Nanobody binding to the BON domain protein of Novipirellula

A largely helical surface that mixes charged, small and aromatic side chains poses a double problem. A binder must cover the nonpolar parts closely, yet supply partners for any polar groups it takes away from water. The BON domain protein from Novipirellula presented such a surface to a nanobody (VHH) of 123 residues.

Target sequence: MNENTIEQRLIKTLVRFGFPHLQVAVDSQGVAELIGSVATSDDRAFVASIASTTPGVTSVKNQLRVAKP

Starting nanobody: QVQLVETGGGLVQAGGSLRLSCVASGGISRIIHIGWFRQAPGKERDFVAGIGISRGRAYYQDSVKGRFTISRDNAKNTVYLQMNSLKPEDTAVYYCKALPGDEDDPDISYNVWGRGTLVTVSS

The two are predicted to dock like this:
């Protein structure tokens, strides 16, 4: 049986919003870890907000870094 | 405790406009993102629009770009969603969501949701 994982769905959503380069892992407890670089602190918060609303995600570990302008 | 209250929902004809408001109250020490999500019957909750607190950057789902505008009144702790050119497919319960931040924590975040406000767009 094939089904979209929580992780795969989150990755698809982030790609649609212009973040195709982030590393995303979702563990068995629903903790989503986000690793990589984004342009602004608003982007960092936005990506975390999207991840935290993905069905199956219980919490977000936001390891994203903000690139200097 | 952080609480969010949505207002402004209702019944409107296609092509019409509505303005939703989300008022944040309670023991908020820091909010880093506020946004709107919507859920149609039988569907998952989808992102609509969001606004970052640091620089005020707005984000929109592609299907609402050019029709919806998110804005914030910092003095009132209120976020608005101006919805123009409404279509029947915009019918949903609209939820306000806040992402509180704690910059001293190693980035574990959780959502605060409002109870939702129903928007019905008739053809």
């Amino acid at each position: 049986m094939n089904e979209n994982t929580i992780e795969q769905r989150l990755i698809k959503t982030l790609v649609r919003f212009g973040f195709p380069h982030l590393q995303v892992a979702v563990d068995s407890q629903g903790v989503a870890e986000l690793i990589g670089s984004v342009a602004t602190s608003d982007d960092r918060a936005f990506v975390a907000s999207i991840a935290s609303t993905t069905p199956g995600v219980t919490s977000v570990k936001n390891q994203l870094r903000v690139a200097k302008p | 405790q952080v609480q969010l209250v949505e207002t402004g929902g209702g019944l409107v004809q296609a092509g019409g406009s509505l303005r939703l408001s989300c008022v944040a109250s309670g023991g908020i020490s820091r909010i880093i993102h506020i946004g709107w999500f919507r859920q149609a019957p039988g569907k998952e909750r989808d992102f609509v629009a969001g606004i970052g607190i640091s620089r005020g950057r707005a984000y929109y789902q592609d299907s609402v770009k050019g029709r919806f505008t998110i804005s914030r009144d910092n003095a009132k702790n209120t976020v608005y969603l101006q919805m123009n050119s409404l279509k029947p497919e915009d019918t949903a319960v609209y939820y306000c969501k806040a992402l509180p931040g704690d910059e001293d924590d190693p980035d574990i975040s959780y959502n605060v949701w409002g109870r939702g406000t129903l928007v019905t767009v008739s053809s």

Residues are numbered sequentially along each chain, without an antibody scheme. All structures and effects on binding were computed, and none was measured.

In the starting model, the nanobody's CDR2 loop hydrogen-bonded around target D42 and D43, while its framework F47 lay against target F17, F46 and I50. CDR1 and CDR3 covered the small helical residues around target S49. Each round mutated the best design so far and was compared with it.

1. The effect of I53F and Y59N, both in CDR2, on predicted binding was about neutral. Binder Y59 had hydrogen-bonded to the backbone of target D42 and to D43, and packed on F46. The shorter asparagine kept only the packing. At binder position 53, where isoleucine had grazed target D42, phenylalanine made a backbone hydrogen bond to it. Gain and loss may have offset each other, and the starting design was retained.

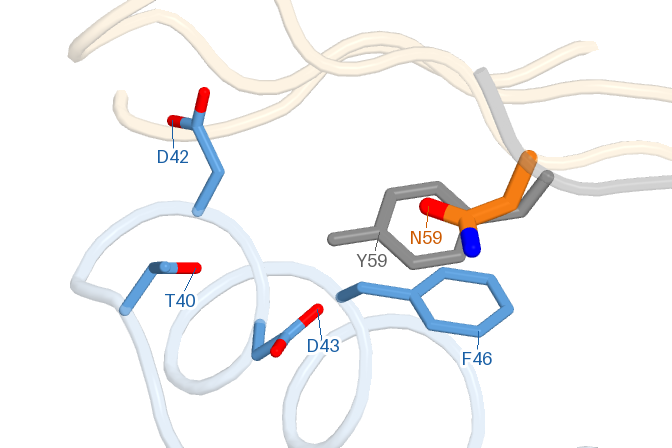
Y59N near target T40, D42, D43 and F46, with the old side chain gray, the new one orange and target residues blue. Only one of the repeated predictions is pictured each time, with dashes for its possible hydrogen bonds; the text follows the consensus of the predictions, so the two can differ.

2. What S54G, R55K and I108T produced was much weaker predicted binding. In CDR2, S54 had hydrogen-bonded to target S41 and D42, and R55 had rested on target T40 and D42. I108 in CDR3 had only brushed the target. The variant could not be placed reliably and was discarded. Glycine removes a hydroxyl and adds flexibility, which may have loosened CDR2.

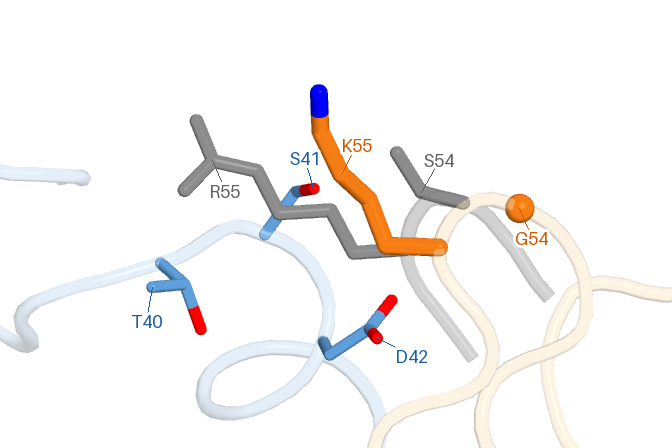
R55K and S54G, laid onto the earlier pose, near target T40, S41 and D42.

3. The variant with R57H, Y59L and D107Q had lower predicted affinity than the best design so far and was dropped. Binder R57 had formed a salt bridge with target D43, which Y59 also hydrogen-bonded, while D107 in CDR3 was peripheral. No dependable pose emerged. Histidine is mostly uncharged and leucine is nonpolar, so the target's carboxylate plausibly lost both partners at once.

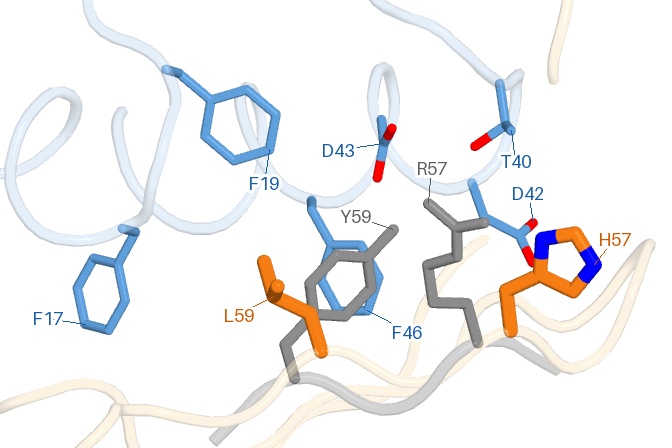
Y59L and R57H near target F17, D42, D43 and F46.

4. Carrying L99F in CDR3, the binder formed a much stronger predicted interaction and became the best design so far. Leucine had packed on target A45, A48 and S49, whereas phenylalanine lay on S49 and T53. Binder H33 lost its packing on target A45, and binder K97 its hydrogen bonds to target S49. That the mutation prevailed despite these losses suggests that a broad, flat ring suited this stretch of small side chains.

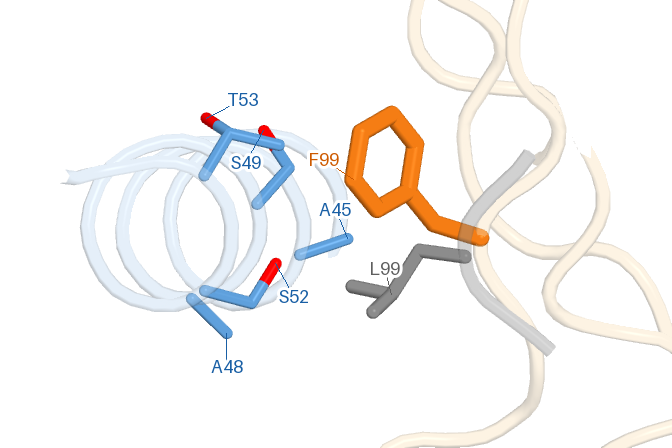
L99F near target A45, A48, S49, S52 and T53.

5. The effect of D104N in CDR3 on computed binding was essentially neutral, and it was not adopted. The aspartate had skimmed target V60, and the asparagine had no lasting contact. A charge at this fringe of the interface apparently mattered little.

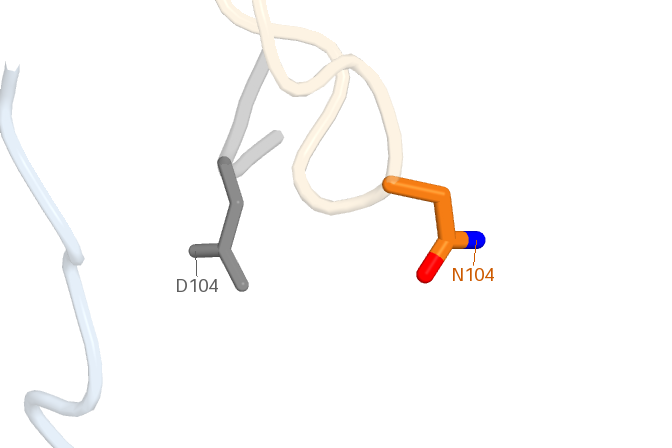
D104N, with the old binder laid onto the new pose and no target residue close enough to draw.

6. What G52V and D107N produced was tighter predicted binding, and both were carried forward. In CDR2, valine packed on target D42, which glycine had scarcely reached. CDR3 position 107 made no stable contact in either form. The pose shifted: binder R55 gained a salt bridge to target D42, and binder H33 and F47 engaged target S49, while binder I32 and S54 lost contacts. Filling space beside D42 is a plausible cause, although valine was not tested alone.

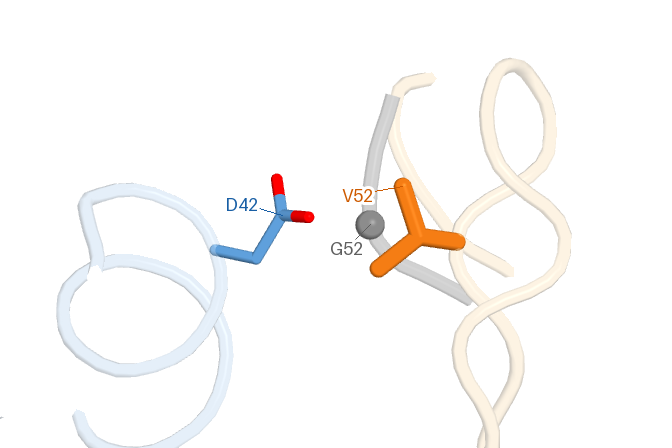
G52V beside target D42.

7. The variant with S109M in CDR3 fell far below the best design so far in predicted affinity and was rejected. Serine had made no persistent contact. Methionine packed on target A48 and N62, and its backbone hydrogen-bonded to that of target V60. These contacts belonged to a different pose, however, so they probably came at the expense of a better overall fit.

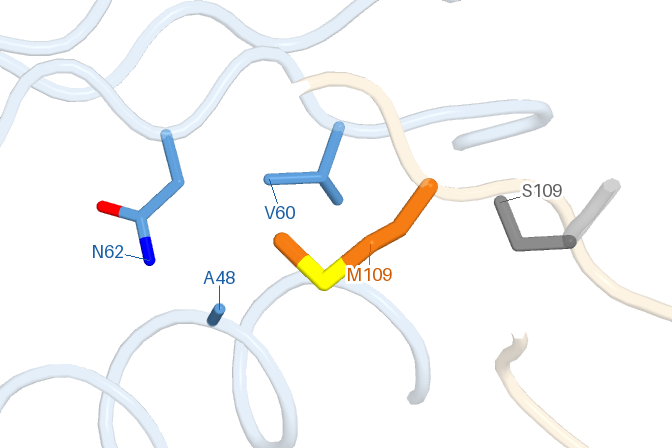
S109M near target A48, V60 and N62, with the old binder laid onto the new pose.

8. Carrying F99L and S109M, the binder formed a predicted interaction that roughly matched that of the best design so far, which stayed in place. The pose was again different. M109 made the same contacts as in round 7, and L99 packed on target A48 and S52, where phenylalanine had covered S49 and T53. Leucine may have suited this alternative arrangement better than the ring did, a sign that mutations need not be additive.

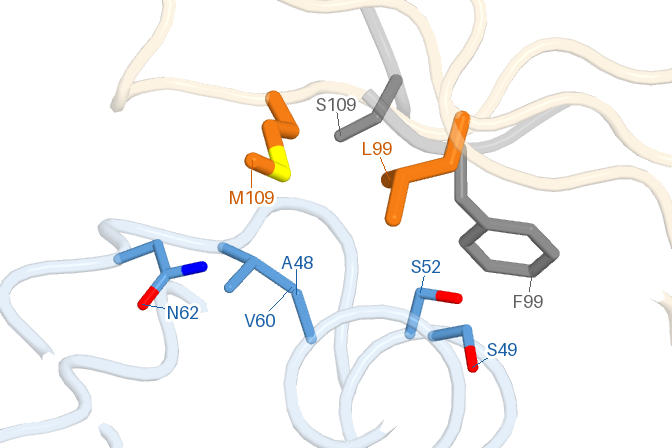
F99L and S109M near target A48, S49, S52, V60 and N62, with the old binder laid onto the new pose.

9. The effect of H33Q, V52L and D105N on predicted binding was strongly detrimental, and none was kept. Glutamine in CDR1 preserved histidine's hydrogen bond to target S49 and its packing on F46, losing only the packing on S49. Leucine, like valine, lay on target D42, and CDR3 position 105 remained out of steady contact. Such small changes did not explain so large a loss.

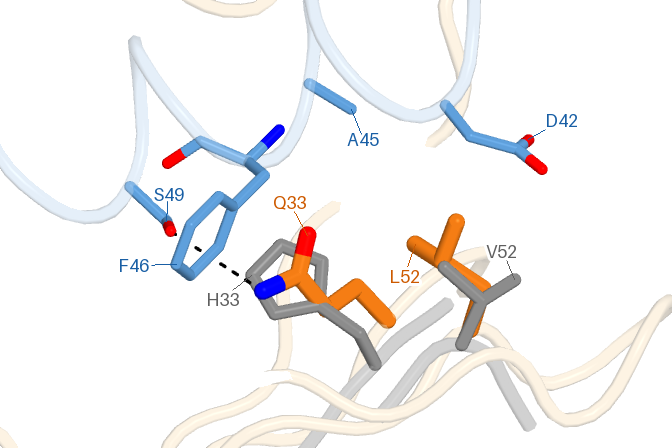
H33Q and V52L near target D42, A45, F46 and S49.

10. What I34T and D102G produced was far weaker predicted binding, with no trustworthy pose, so both were abandoned. In CDR3, D102 had formed a salt bridge with target R44 and packed on A45, and glycine has no side chain for either task. I34 in CDR1 had not held the target, but a polar replacement might have disturbed the nanobody's own packing.

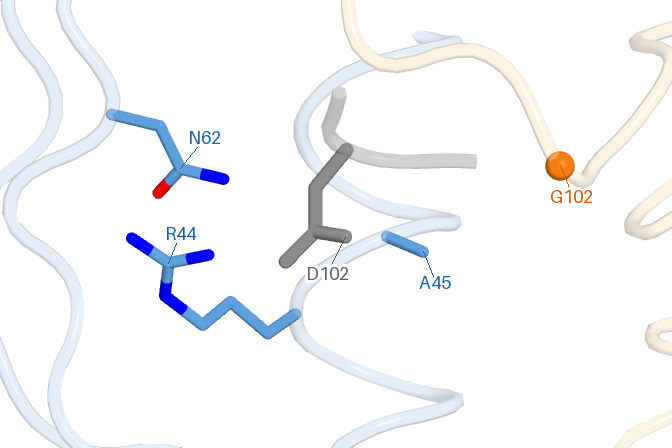
D102G, laid onto the earlier pose, near target R44, A45 and N62.

11. The variant with H33G, D102G and Y110F had much lower predicted affinity and was set aside. G33 lost histidine's hold on target S49 and only grazed F46, G102 gave up the salt bridge to target R44, and F110 in CDR3 merely brushed target T53. As the pose shifted, binder I32, V52 and K97 gained contacts, but framework F37, E44 and F47 lost packing on target T53, P55 and F46, respectively. Removing the side chains at 33 and 102 probably left the helix poorly supported.

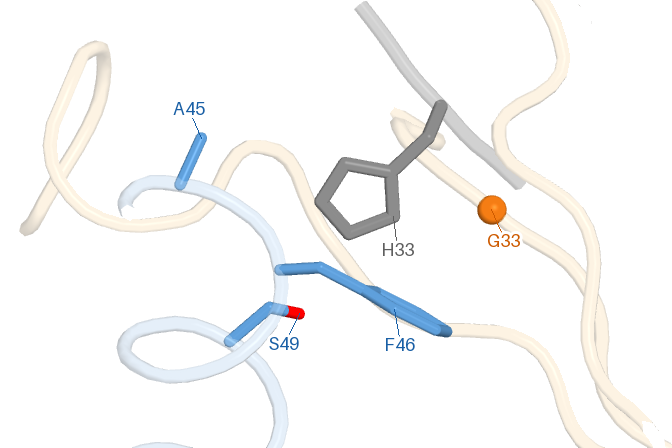
H33G near target A45, F46 and S49.

12. Carrying V52H, F99Q and Y110S, the binder formed a far weaker predicted interaction and was not pursued. Its position on the target was uncertain. Polar side chains had replaced both the valine on target D42 and the ring over target S49 and T53, which likely sacrificed useful packing. Binder Y110 had made no regular contact, though it may have supported CDR3.

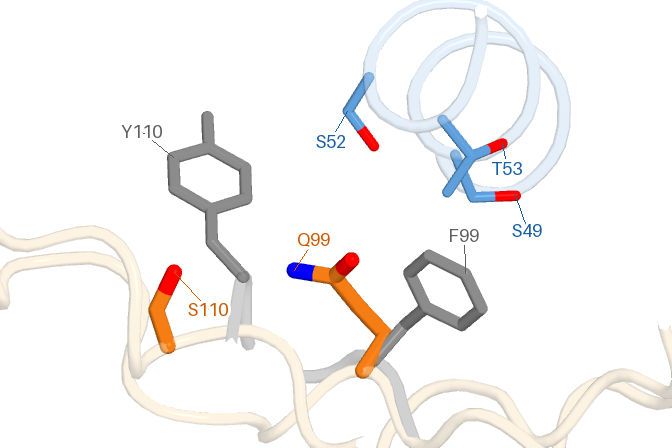
F99Q and Y110S, laid onto the earlier pose, near target S49, S52 and T53.

13. The effect of R55P, G101L and D102K on predicted binding was severely detrimental, and the best design so far stood. No credible pose was found. Proline removed the charge that had paired with target D42, and lysine put a positive charge where aspartate had paired with target R44. Either change could have been costly, as could leucine in place of the flexible, noncontacting G101 of CDR3.

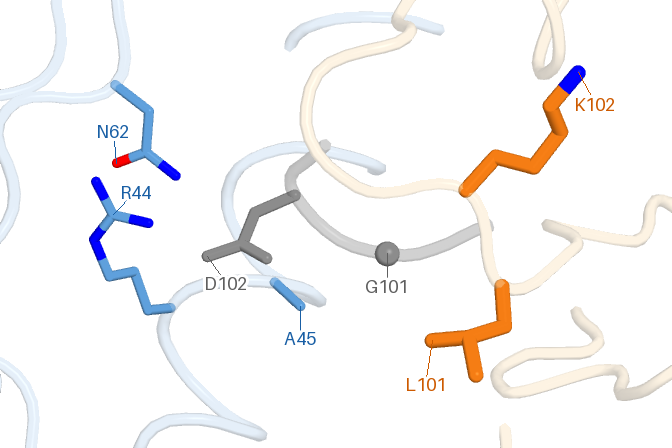
D102K and G101L, laid onto the earlier pose, near target R44, A45 and N62.

14. What H33M, G50Y and D102E produced was tighter predicted binding, and all three were carried forward. In CDR2, Y50 packed on target F46 and S49 and hydrogen-bonded to S49, where glycine had hardly touched F46. It thus took over the role of histidine 33, whose replacement only skimmed target A45 and S49. The longer E102 kept the salt bridge to target R44 and hydrogen-bonded to target N62, though it no longer packed on A45. Binder E44 left target P55 for a salt bridge with R9, and binder F47 lost its packing on target S49. The gain could not be assigned to any one mutation.

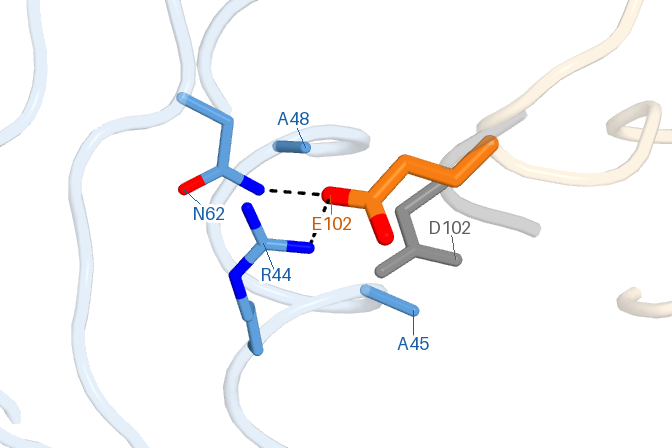
D102E near target R44, A45, A48 and N62.

15. The variant with M33S, P100V and S109M had lower predicted affinity than the best design so far and was discarded. S33 hydrogen-bonded to target S49, which methionine had only brushed, and CDR3 position 100 stayed clear of the target. M109 reached target V60 and N62, again in a different pose. The new contacts seemingly did not repay the rearrangement.

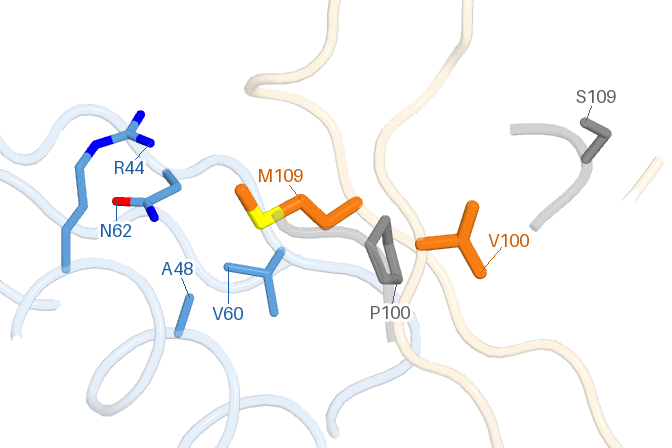
S109M and P100V near target R44, A48, V60 and N62, with the old binder laid onto the new pose.

16. Carrying M33S, S54R and S109M, the binder formed a weaker predicted interaction and was passed over. S33 grazed target S49, position 54 still had no firm contact, and M109 packed on target S52. Binder R55 and R57 gained contacts with target S41 and D42, respectively. However, binder E44 lost its packing on target R9, and binder Y59 its packing on target F17 and D43, which may have outweighed the gains.

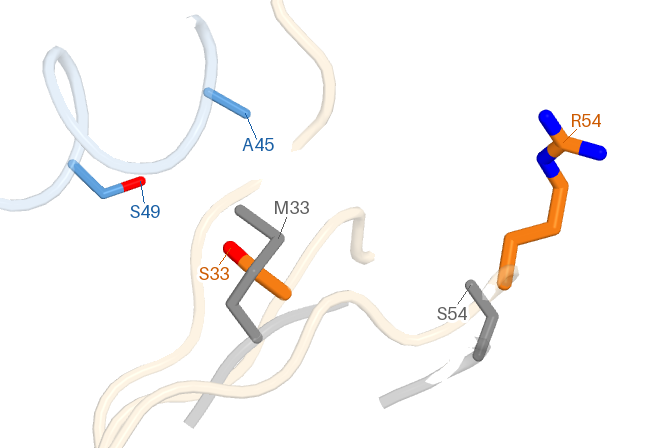
M33S and S54R near target A45 and S49.

17. The effect of F99L and S109M on predicted binding was strongly detrimental in this background, and they were rejected. Leucine barely reached target A45 and S49, giving up the ring's packing, and M109 only skimmed target A48 and V60. In the shifted pose, binder M33 packed on target A45 and F46, and the backbone of binder N107 hydrogen-bonded to target N62. Binder E44 and Y59 lost the same packing as in round 16. The pair's tolerance in round 8 apparently depended on the surrounding sequence.

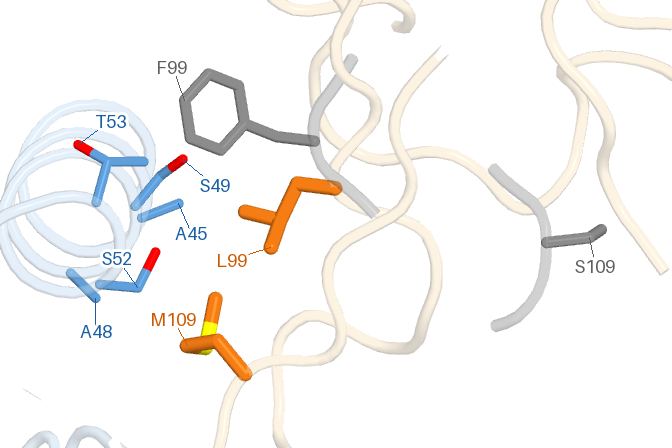
F99L and S109M near target A45, A48, S49, S52 and T53.

18. What A58T in CDR2 and S109M produced was much weaker predicted binding, so neither was retained. Neither position held the target before or after, yet the pose moved. Binder M33 settled on target A45 and F46, and binder W113 on target T53, while binder E44 and Y59 again lost packing. The harm was presumably indirect, through the shape of the loops.

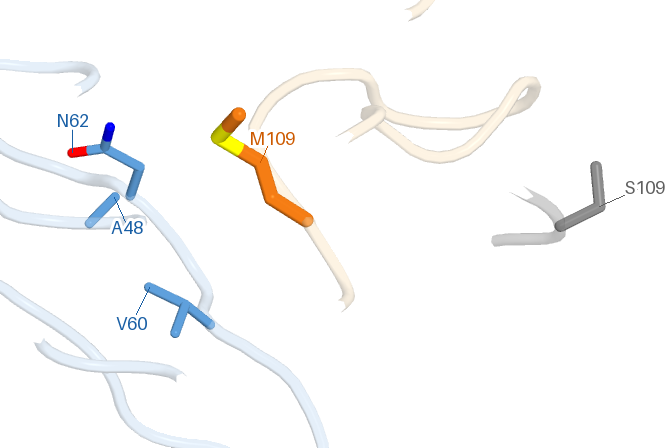
S109M near target A48, V60 and N62, with the old binder laid onto the new pose.

19. The variant with M33S and F99L had far lower predicted affinity and was dropped. S33 made no lasting contact, and L99 packed on target S49 without reaching T53. Binder R57 gained packing on target D42, but binder Y50 lost its hydrogen bond to target S49, binder D62 its salt bridge to target R16, and binder E44 its packing on target R9. Shrinking both side chains may have loosened the interface well beyond their own positions.

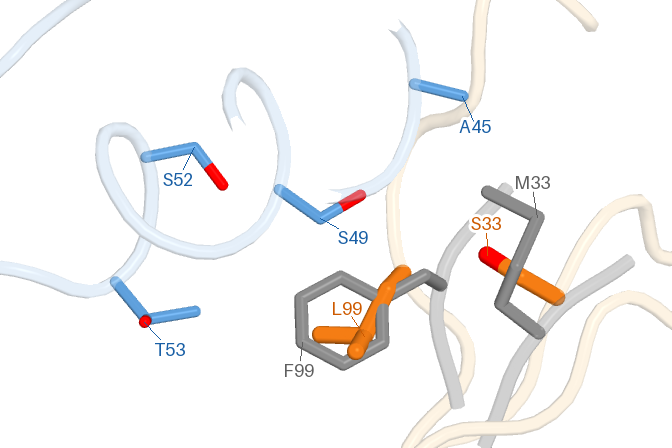
F99L and M33S near target A45, S49, S52 and T53.

The best design overall came from round 14 and carried H33M, G50Y, G52V, L99F, D102E and D107N. Its predicted binding was far better than that of the starting nanobody, and its interface was modelled with confidence.

Final sequence: QVQLVETGGGLVQAGGSLRLSCVASGGISRIIMIGWFRQAPGKERDFVAYIVISRGRAYYQDSVKGRFTISRDNAKNTVYLQMNSLKPEDTAVYYCKAFPGEEDDPNISYNVWGRGTLVTVSS

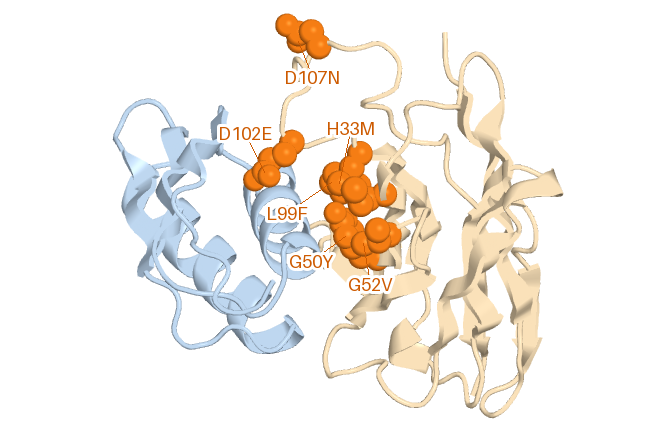
The final complex, with the target pale blue, the binder pale orange and side chains that differ from the start as orange spheres.

For this target, the predictions favored aromatic cover across the helical face. Binder F99 on target S49 and T53 had the clearest support, since its gain was isolated. Around it, binder F37 and K97 packed on target T53, binder F47 on target F17, F46 and I50, and binder Y50 on target F46 and S49. Binder Y59 combined packing with hydrogen bonds at target D42 and D43, although its replacement was tolerated alongside I53F.

At the edges, the predictions favored complementary charge. Binder R55 paired with target D42, beside the small nonpolar V52. An acid at binder position 102 met target R44, with glutamate also reaching target N62. In the framework, E44 paired with target R9, and D46 and D62 with target R16, which binder Q61 also hydrogen-bonded.

The predictions disfavored variants that removed or reversed the charge at binder position 102, put glutamine at 99, or stripped polar partners from several CDR2 positions at once, though these changes were always tested in combination. Leucine at 99 and methionine at 109 never improved predicted binding, and new contacts were of little value when they came with a loss of fit elsewhere.